Designing a minibinder against a histidine kinase

The target was a histidine kinase from an Actinomycetes bacterium, possibly a single domain of it.

Target sequence: MIEQSPVEEFDAELNRVVTRLRTIALAKLPDIAAPVEQLTTELLRLCSNFGDPAPPSLPSYELRASGDVVMVLATDARNAARDDQQVQEITAALTAARRALP

Starting binder sequence: METLRAFQGIYIDKETGEPFYMLIVRNKKKGEYDIMNAKIDIEKLNAKLVSKNISEDGTSALYEFEITEEELKKIQ

Here is the predicted structure of the unmutated complex.
Amino acid sequence: MIEQSPVEEFDAELNRVVTRLRTIALAKLPDIAAPVEQLTTELLRLCSNFGDPAPPSLPSYELRASGDVVMVLATDARNAARDDQQVQEITAALTAARRALP
Amino acid sequence: METLRAFQGIYIDKETGEPFYMLIVRNKKKGEYDIMNAKIDIEKLNAKLVSKNISEDGTSALYEFEITEEELKKIQ
């Protein structure tokens, strides 16, 4: 696919981030904590801004589940998004996280 | 008779072979997420499976389902 819609770009970037989080070695989980916290906080903020109220932060969870947590939050934000610009905001958050992950 | 979105995560630790379970429940009316270390048996509950996402190496899976709040109380 050479040209992609905003939704296709979102799907691709989400898959990259989730796959990275699912494949990181258990011993390296402390290295992802900050980027994951930044990402989940931004996804919650975006979801609320798009009109689907979400809390400012999540309850605690084990970081080995972070890929699925990100998938859930990104999917909720995507479902709340009303136009291509809002979808692109979610993708930008995912890209920033991908670049910050070890 | 409120239905909730729920997600069951199942993870196999590649080093120990032991499973780890997570349940995420989204309550859109309250604007909340609940996250807990719990396994549910979807076959024993009145829940509707919406999707499943399984990793390429088969060591993790995320199941999305719809379940009533009343039915969810049975696993607590």

All structures and binding effects here were predicted by computation, and none was measured.

Step 1. The change Tyr11Asn replaced a tyrosine on the binder's first strand that lay against target Ala65 and Asp68 and hydrogen-bonded to the latter. Predicted affinity increased greatly, and this became the working design. Asn11 kept the hydrogen bond without the ring's packing, and binder Ile24 gained contact with target Asp68. A compact polar side chain probably suited this spot better than a bulky ring.

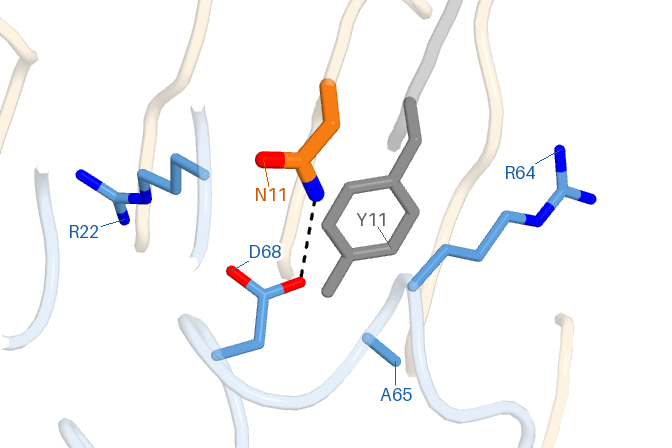
Tyr11Asn, with the old side chain in gray, the new one in orange, and target Arg22, Arg64, Ala65 and Asp68 in blue. Here and below, any dashes link polar atoms that lie close in one sampled model; only those that persist from model to model count as bonds in the text.

Step 2. Lys28Met/Asn53Asp altered a loop lysine paired with target Asp52 and a fourth-strand asparagine resting on target Met71. The pair was predicted to be harmless but brought no gain, so it was not kept. Binder Met28 lost the salt bridge, while Asp53 formed one with target Arg22. The two effects may have cancelled.

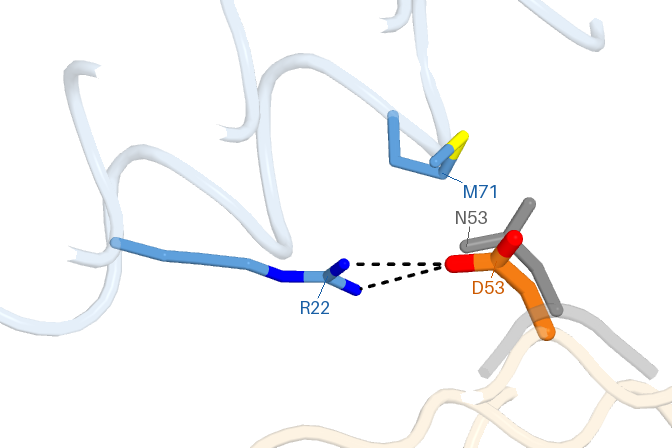
Asn53Asp beside target Arg22 and Met71.

Step 3. Glu15Lys/Asn53Ala/Ser60Thr changed binder residues that touched target Leu26, Met71 and Arg22, respectively. It was predicted to weaken binding and was set aside. Binder Thr60 still met target Arg22, but Lys15 and Ala53 found no lasting partners. Those losses, including a hydrogen bond to the backbone of target Leu26, may have contributed.

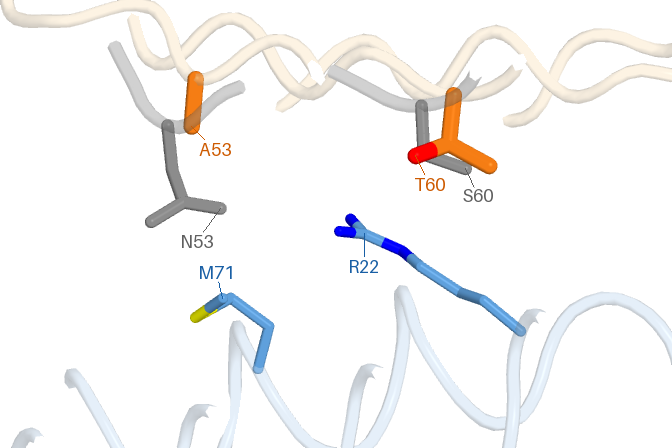
Ser60Thr and Asn53Ala with target Arg22 and Met71.

Step 4. Phe20Glu/Met22Lys/Leu62Asn replaced two second-strand residues that together covered target Arg64 and Ala65, and a fifth-strand leucine lying on target Asp68, Met71 and Val72. Predicted affinity decreased, and the working design stood. The new glutamate and lysine formed salt bridges with target Arg64 and Glu62, and the asparagine hydrogen-bonded to target Arg22. Polar groups pay a price for leaving water, and these apparently could not make up for the lost packing.

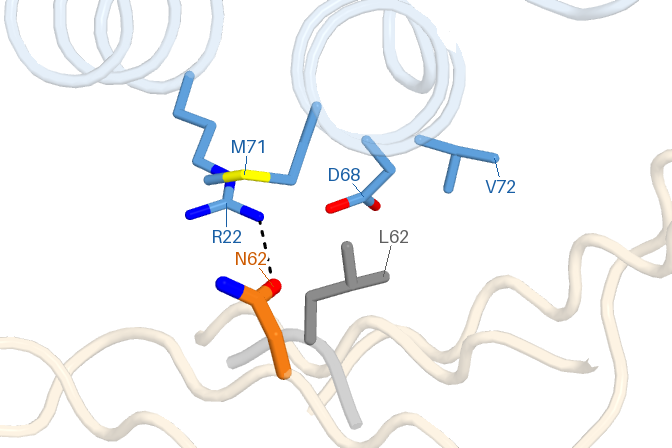
Leu62Asn among target Arg22, Asp68, Met71 and Val72.

Step 5. Phe7Met/Glu15Val exchanged a first-strand ring on target Val72 and the loop glutamate at target Leu26. The combination was predicted to be harmful and was dropped. Both new residues kept those neighbors, but a valine side chain could not hydrogen-bond to the target backbone. Losing that bond, the rigid ring, or both could explain the result.

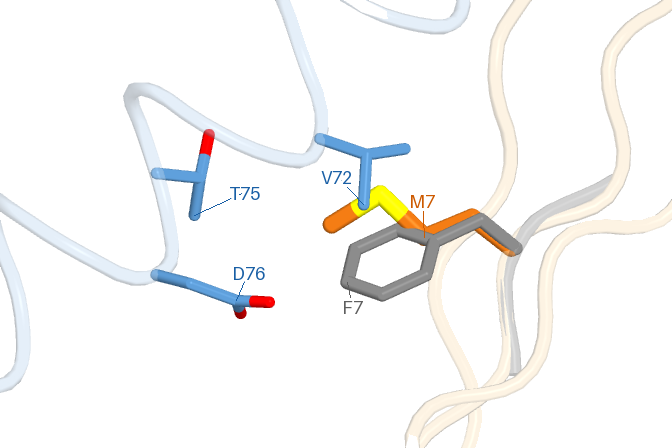
Phe7Met near target Val72, Thr75 and Asp76.

Step 6. Phe20Lys alone replaced the ring lying over target Arg64 and Ala65. It was predicted to weaken binding and was not retained. Binder Lys20 placed a positive charge beside target Arg64, so repulsion probably compounded the loss of aromatic packing.

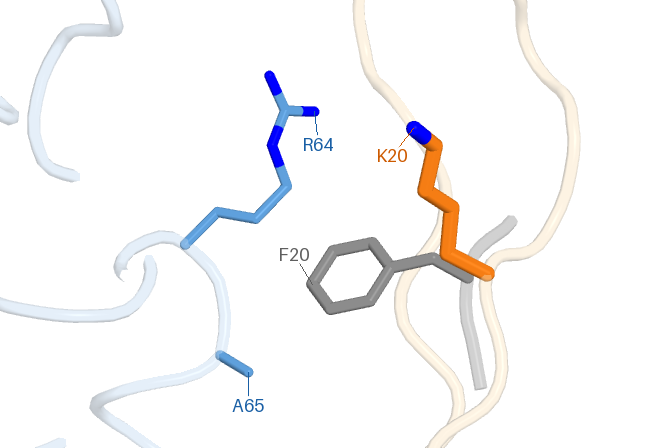
Phe20Lys with target Arg64 and Ala65.

Step 7. Met22Thr shortened a binder side chain that touched target Ala65. Predicted affinity was essentially unchanged, and the working design kept methionine. Thr22 still reached target Ala65 and added packing and a hydrogen bond with target Asp68, while binder Asp13 lost its salt bridge to target Arg64. Methionine's length seemed dispensable here.

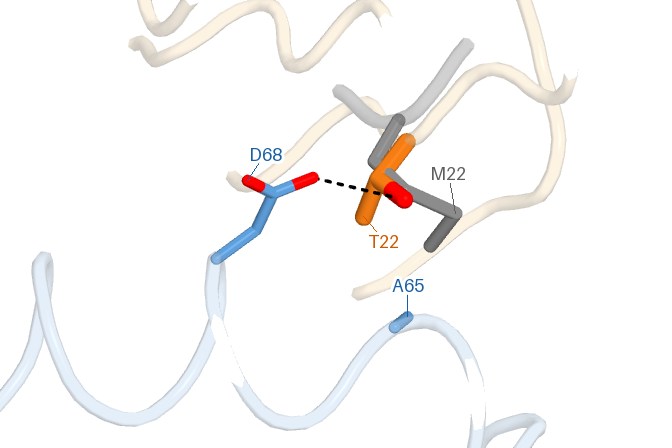
Met22Thr beside target Ala65 and Asp68.

Step 8. Leu62Arg replaced the leucine spanning target Asp68, Met71 and Val72. The change was predicted to be harmful, so leucine stayed. Despite their opposite charges, binder Arg62 only grazed target Asp68, and binder Asn53 lost contact with target Met71. This stretch of target helix appeared to prefer a nonpolar partner, consistent with step 4.

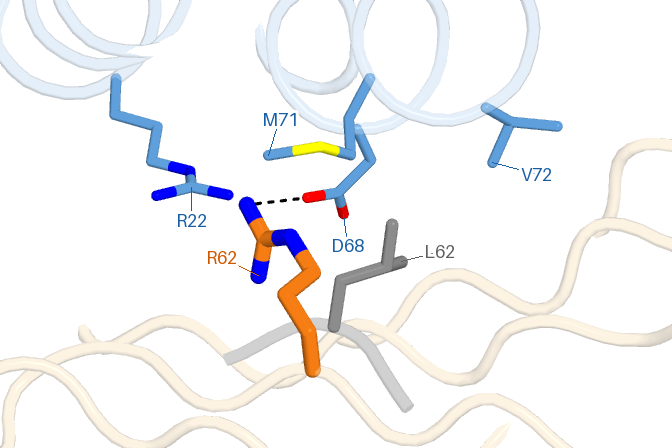
Leu62Arg with target Arg22, Asp68, Met71 and Val72.

Step 9. Met22Thr/Gly31Asn changed the methionine on target Ala65 and a third-strand glycine that only skimmed target Pro53, Ala54 and Pro55. The pair was predicted to strengthen binding, and both changes entered the working design. Binder Asn31 settled against target Ala54 and Pro55, although binder Asp13 and Arg26 lost their salt bridges. Since Met22Thr alone had been neutral, the gain pointed to Asn31, at least alongside Thr22. Its side chain probably gave the target loop a surface that glycine could not.

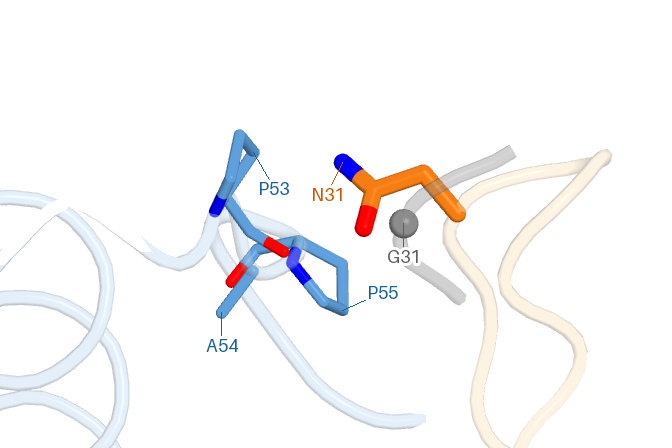
Gly31Asn beside target Pro53, Ala54 and Pro55.

Step 10. Glu15Leu/Phe20Met/Ser60Tyr altered the glutamate at target Leu26, the ring now covering target Glu62, Arg64 and Ala65, and the serine on target Arg22. Predicted affinity decreased, and none was kept. Binder Leu15 made no steady contact, Met20 missed target Glu62, and Tyr60 remained on target Arg22. Reduced contact at the first two positions was a plausible cause.

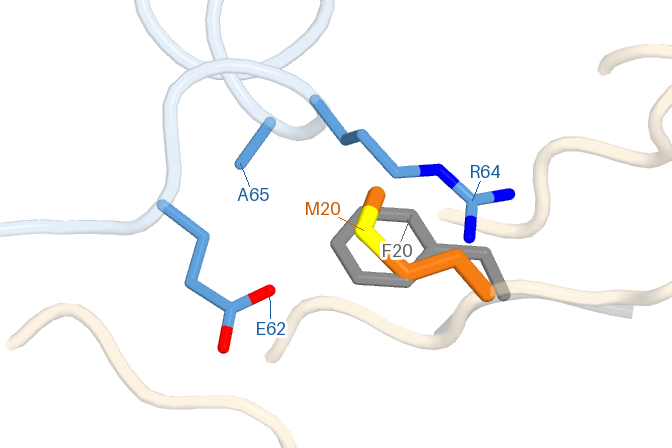
Phe20Met with target Glu62, Arg64 and Ala65.

Step 11. Arg5Asn/Tyr33Val/Leu62Arg replaced an arginine paired with target Asp76, a third-strand tyrosine, and the leucine on target Asp68 and Met71. The tyrosine had nestled among target Leu44, Pro55, Leu58 and Leu73 while hydrogen-bonding to Asp76. The set was predicted to weaken binding and was discarded. Binder Asn5 lost the salt bridge, Val33 scarcely reached the target, and Arg62 sat near the like charge of target Arg22. Valine probably underfilled the tyrosine's site, but Leu62Arg was already unfavorable alone, so the blame could not be assigned.

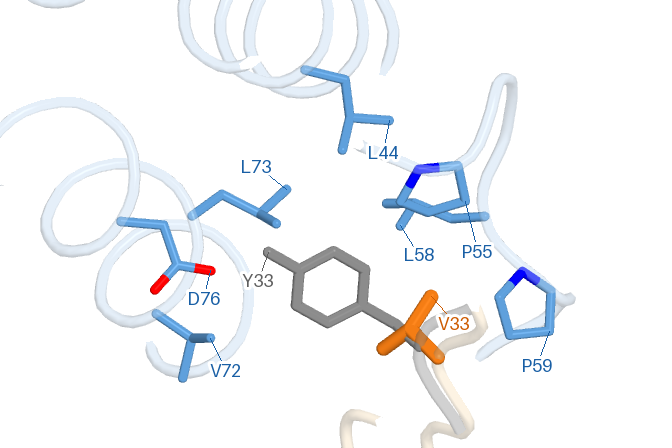
Tyr33Val among target Leu44, Pro55, Leu58, Pro59, Leu73 and Asp76.

Step 12. Arg26Lys changed a second-strand arginine that hydrogen-bonded to the backbone of target Pro53. Predicted affinity decreased, and arginine was retained. Binder Lys26 lost that bond and only brushed target Asp52 and Pro53. Because the charge was preserved, the likely difference was arginine's longer reach and broader hydrogen-bonding group.

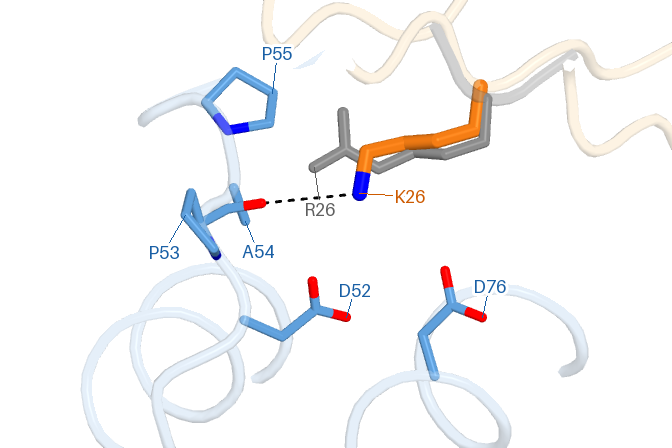
Arg26Lys near target Asp52, Pro53, Ala54, Pro55 and Asp76.

Step 13. Asn11Arg/Phe20Asp/Ile24Met replaced the asparagine bonded to target Asp68, the ring over target Glu62, Arg64 and Ala65, and an isoleucine on target Asp68, Val69 and Val72. The set was predicted to be harmful and was not adopted. Binder Arg11 and Asp20 formed salt bridges with target Asp68 and Arg64, respectively, but Arg11 also approached that positive target arginine. Repulsion and narrower packing by binder Asp20 and Met24 may have outweighed the new pairs.

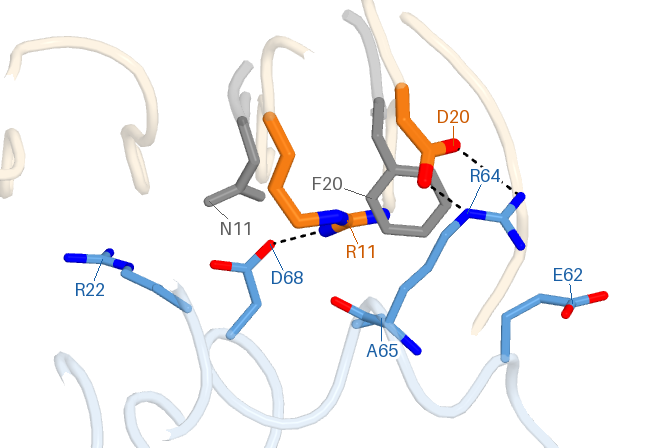
Asn11Arg and Phe20Asp with target Arg22, Glu62, Arg64, Ala65 and Asp68.

Step 14. Lys14Arg/Phe20Tyr changed a loop lysine that hardly reached target Thr23 and the same ring over target Arg64. The pair was predicted to be harmless, with no advantage, and the working design stood. Binder Arg14 rested on target Thr23, while Tyr20 lay against target Arg64 and hydrogen-bonded to its backbone. Keeping an aromatic ring may explain this tolerance.

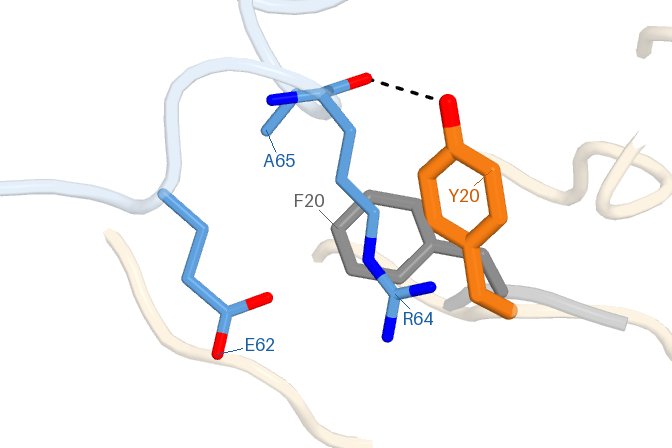
Phe20Tyr beside target Glu62, Arg64 and Ala65.

Step 15. Phe20Gln/Thr22Tyr/Ser60Tyr altered the ring over target Arg64, the threonine on target Ala65 and the serine on target Arg22. It was predicted to weaken binding and was dropped. Binder Gln20 hydrogen-bonded to target Arg64 and Tyr22 covered target Arg64 and Ala65, while binder Asn53 left target Met71. A ring at binder position 22 may have been no substitute for one at 20, though the changes were not separated.

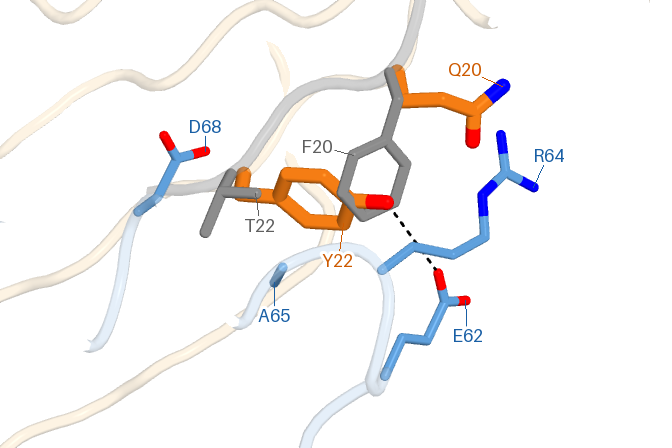
Thr22Tyr and Phe20Gln with target Glu62, Arg64, Ala65 and Asp68.

Step 16. Phe7Ile/Lys14Trp/Arg26Trp replaced the ring on target Val72, the lysine near target Thr23 and the arginine bonded to target Pro53. Predicted affinity decreased, leaving the working design as it was. The new residues lay against target Val72, Thr23 and Pro55, respectively. However, the backbone hydrogen bond disappeared, as did the salt bridge from binder Lys28 to target Asp52, and added bulk probably failed to compensate.

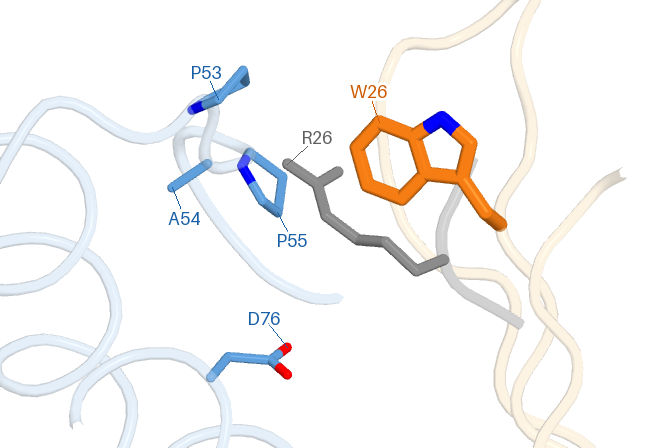
Arg26Trp near target Pro53, Ala54, Pro55 and Asp76.

Step 17. Glu2Asn/Phe7Tyr/Lys28Arg changed a loop glutamate with no stable target contact, the ring on target Val72 and the lysine paired with target Asp52. The set was predicted to be helpful and joined the working design. Binder Asn2 remained unengaged, and Tyr7 and Arg28 kept their predecessors' partners. Binder Arg26 regained salt bridges with target Asp52 and Asp76, while binder Arg5 lost its bridge to the latter. This rearrangement may have helped, but the contacts singled out no one change.

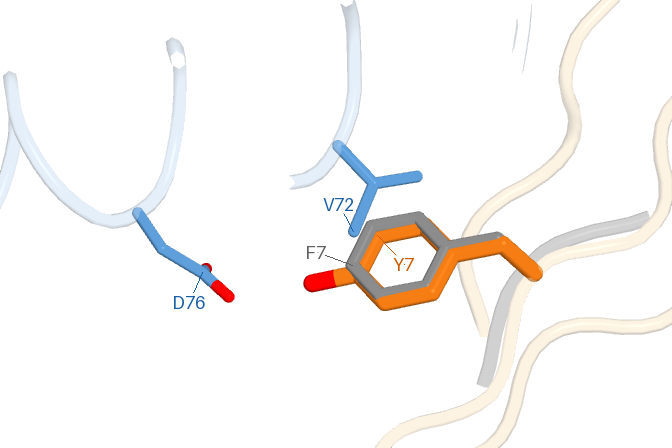
Phe7Tyr beside target Val72 and Asp76.

Step 18. Arg26Tyr/Asn31Ala replaced the arginine engaging target Asp52, Pro53 and Asp76 and the asparagine on target Ala54 and Pro55. The pair was predicted to weaken binding and was not kept. Binder Tyr26 preserved the backbone hydrogen bond but could not form the salt bridges, and Ala31 lay on target Pro53 and Ala54. Losing a positive charge beside the aspartates probably contributed, perhaps along with binder Asn37 parting from target Glu62.

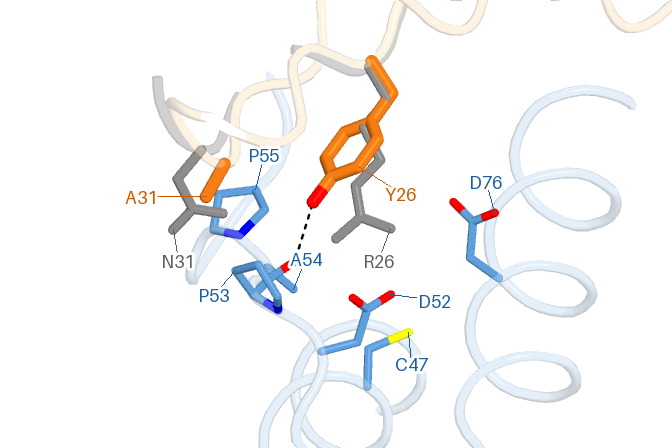
Arg26Tyr and Asn31Ala with target Asp52, Pro53, Ala54, Pro55 and Asp76.

The best design overall came from step 17. It carried Glu2Asn/Phe7Tyr/Tyr11Asn/Met22Thr/Lys28Arg/Gly31Asn, had a confidently modelled interface, and was predicted to bind far more strongly than the starting design.

Final binder sequence: MNTLRAYQGINIDKETGEPFYTLIVRNRKKNEYDIMNAKIDIEKLNAKLVSKNISEDGTSALYEFEITEEELKKIQ

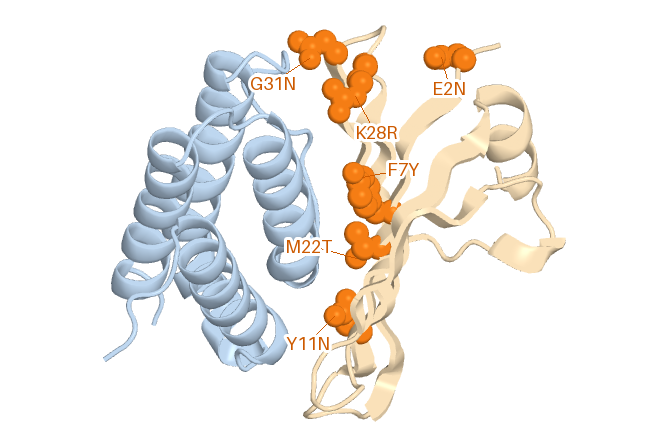
The final complex, with the target in pale blue, the binder in pale orange, and side chains that differ from the start as orange spheres.

Along the target helix from Arg64 to Asp76, the predictions favored nonpolar packing with a few well-placed hydrogen bonds. On the binder, that meant compact Asn11 facing target Asp68, an aromatic ring at position 20 over target Arg64, and leucine at 62 against target Met71. Binder position 22 accepted threonine or methionine. A ring at binder position 7, Ile24 and Tyr33 also carried the interface, though they were changed only in combinations, and binder Ile35 supplied packing that was never tested.

Along the target loop from Asp52 to Pro55, the predictions favored binder Arg26 for its reach and charge, and asparagine over glycine at position 31, with Arg28 supplying another partner for target Asp52. They disfavored positive charge at binder positions 20 and 62, near the target's arginines, and even the conservative swap to lysine at 26. Combinations that traded nonpolar packing on the helix for new salt bridges also lowered predicted affinity.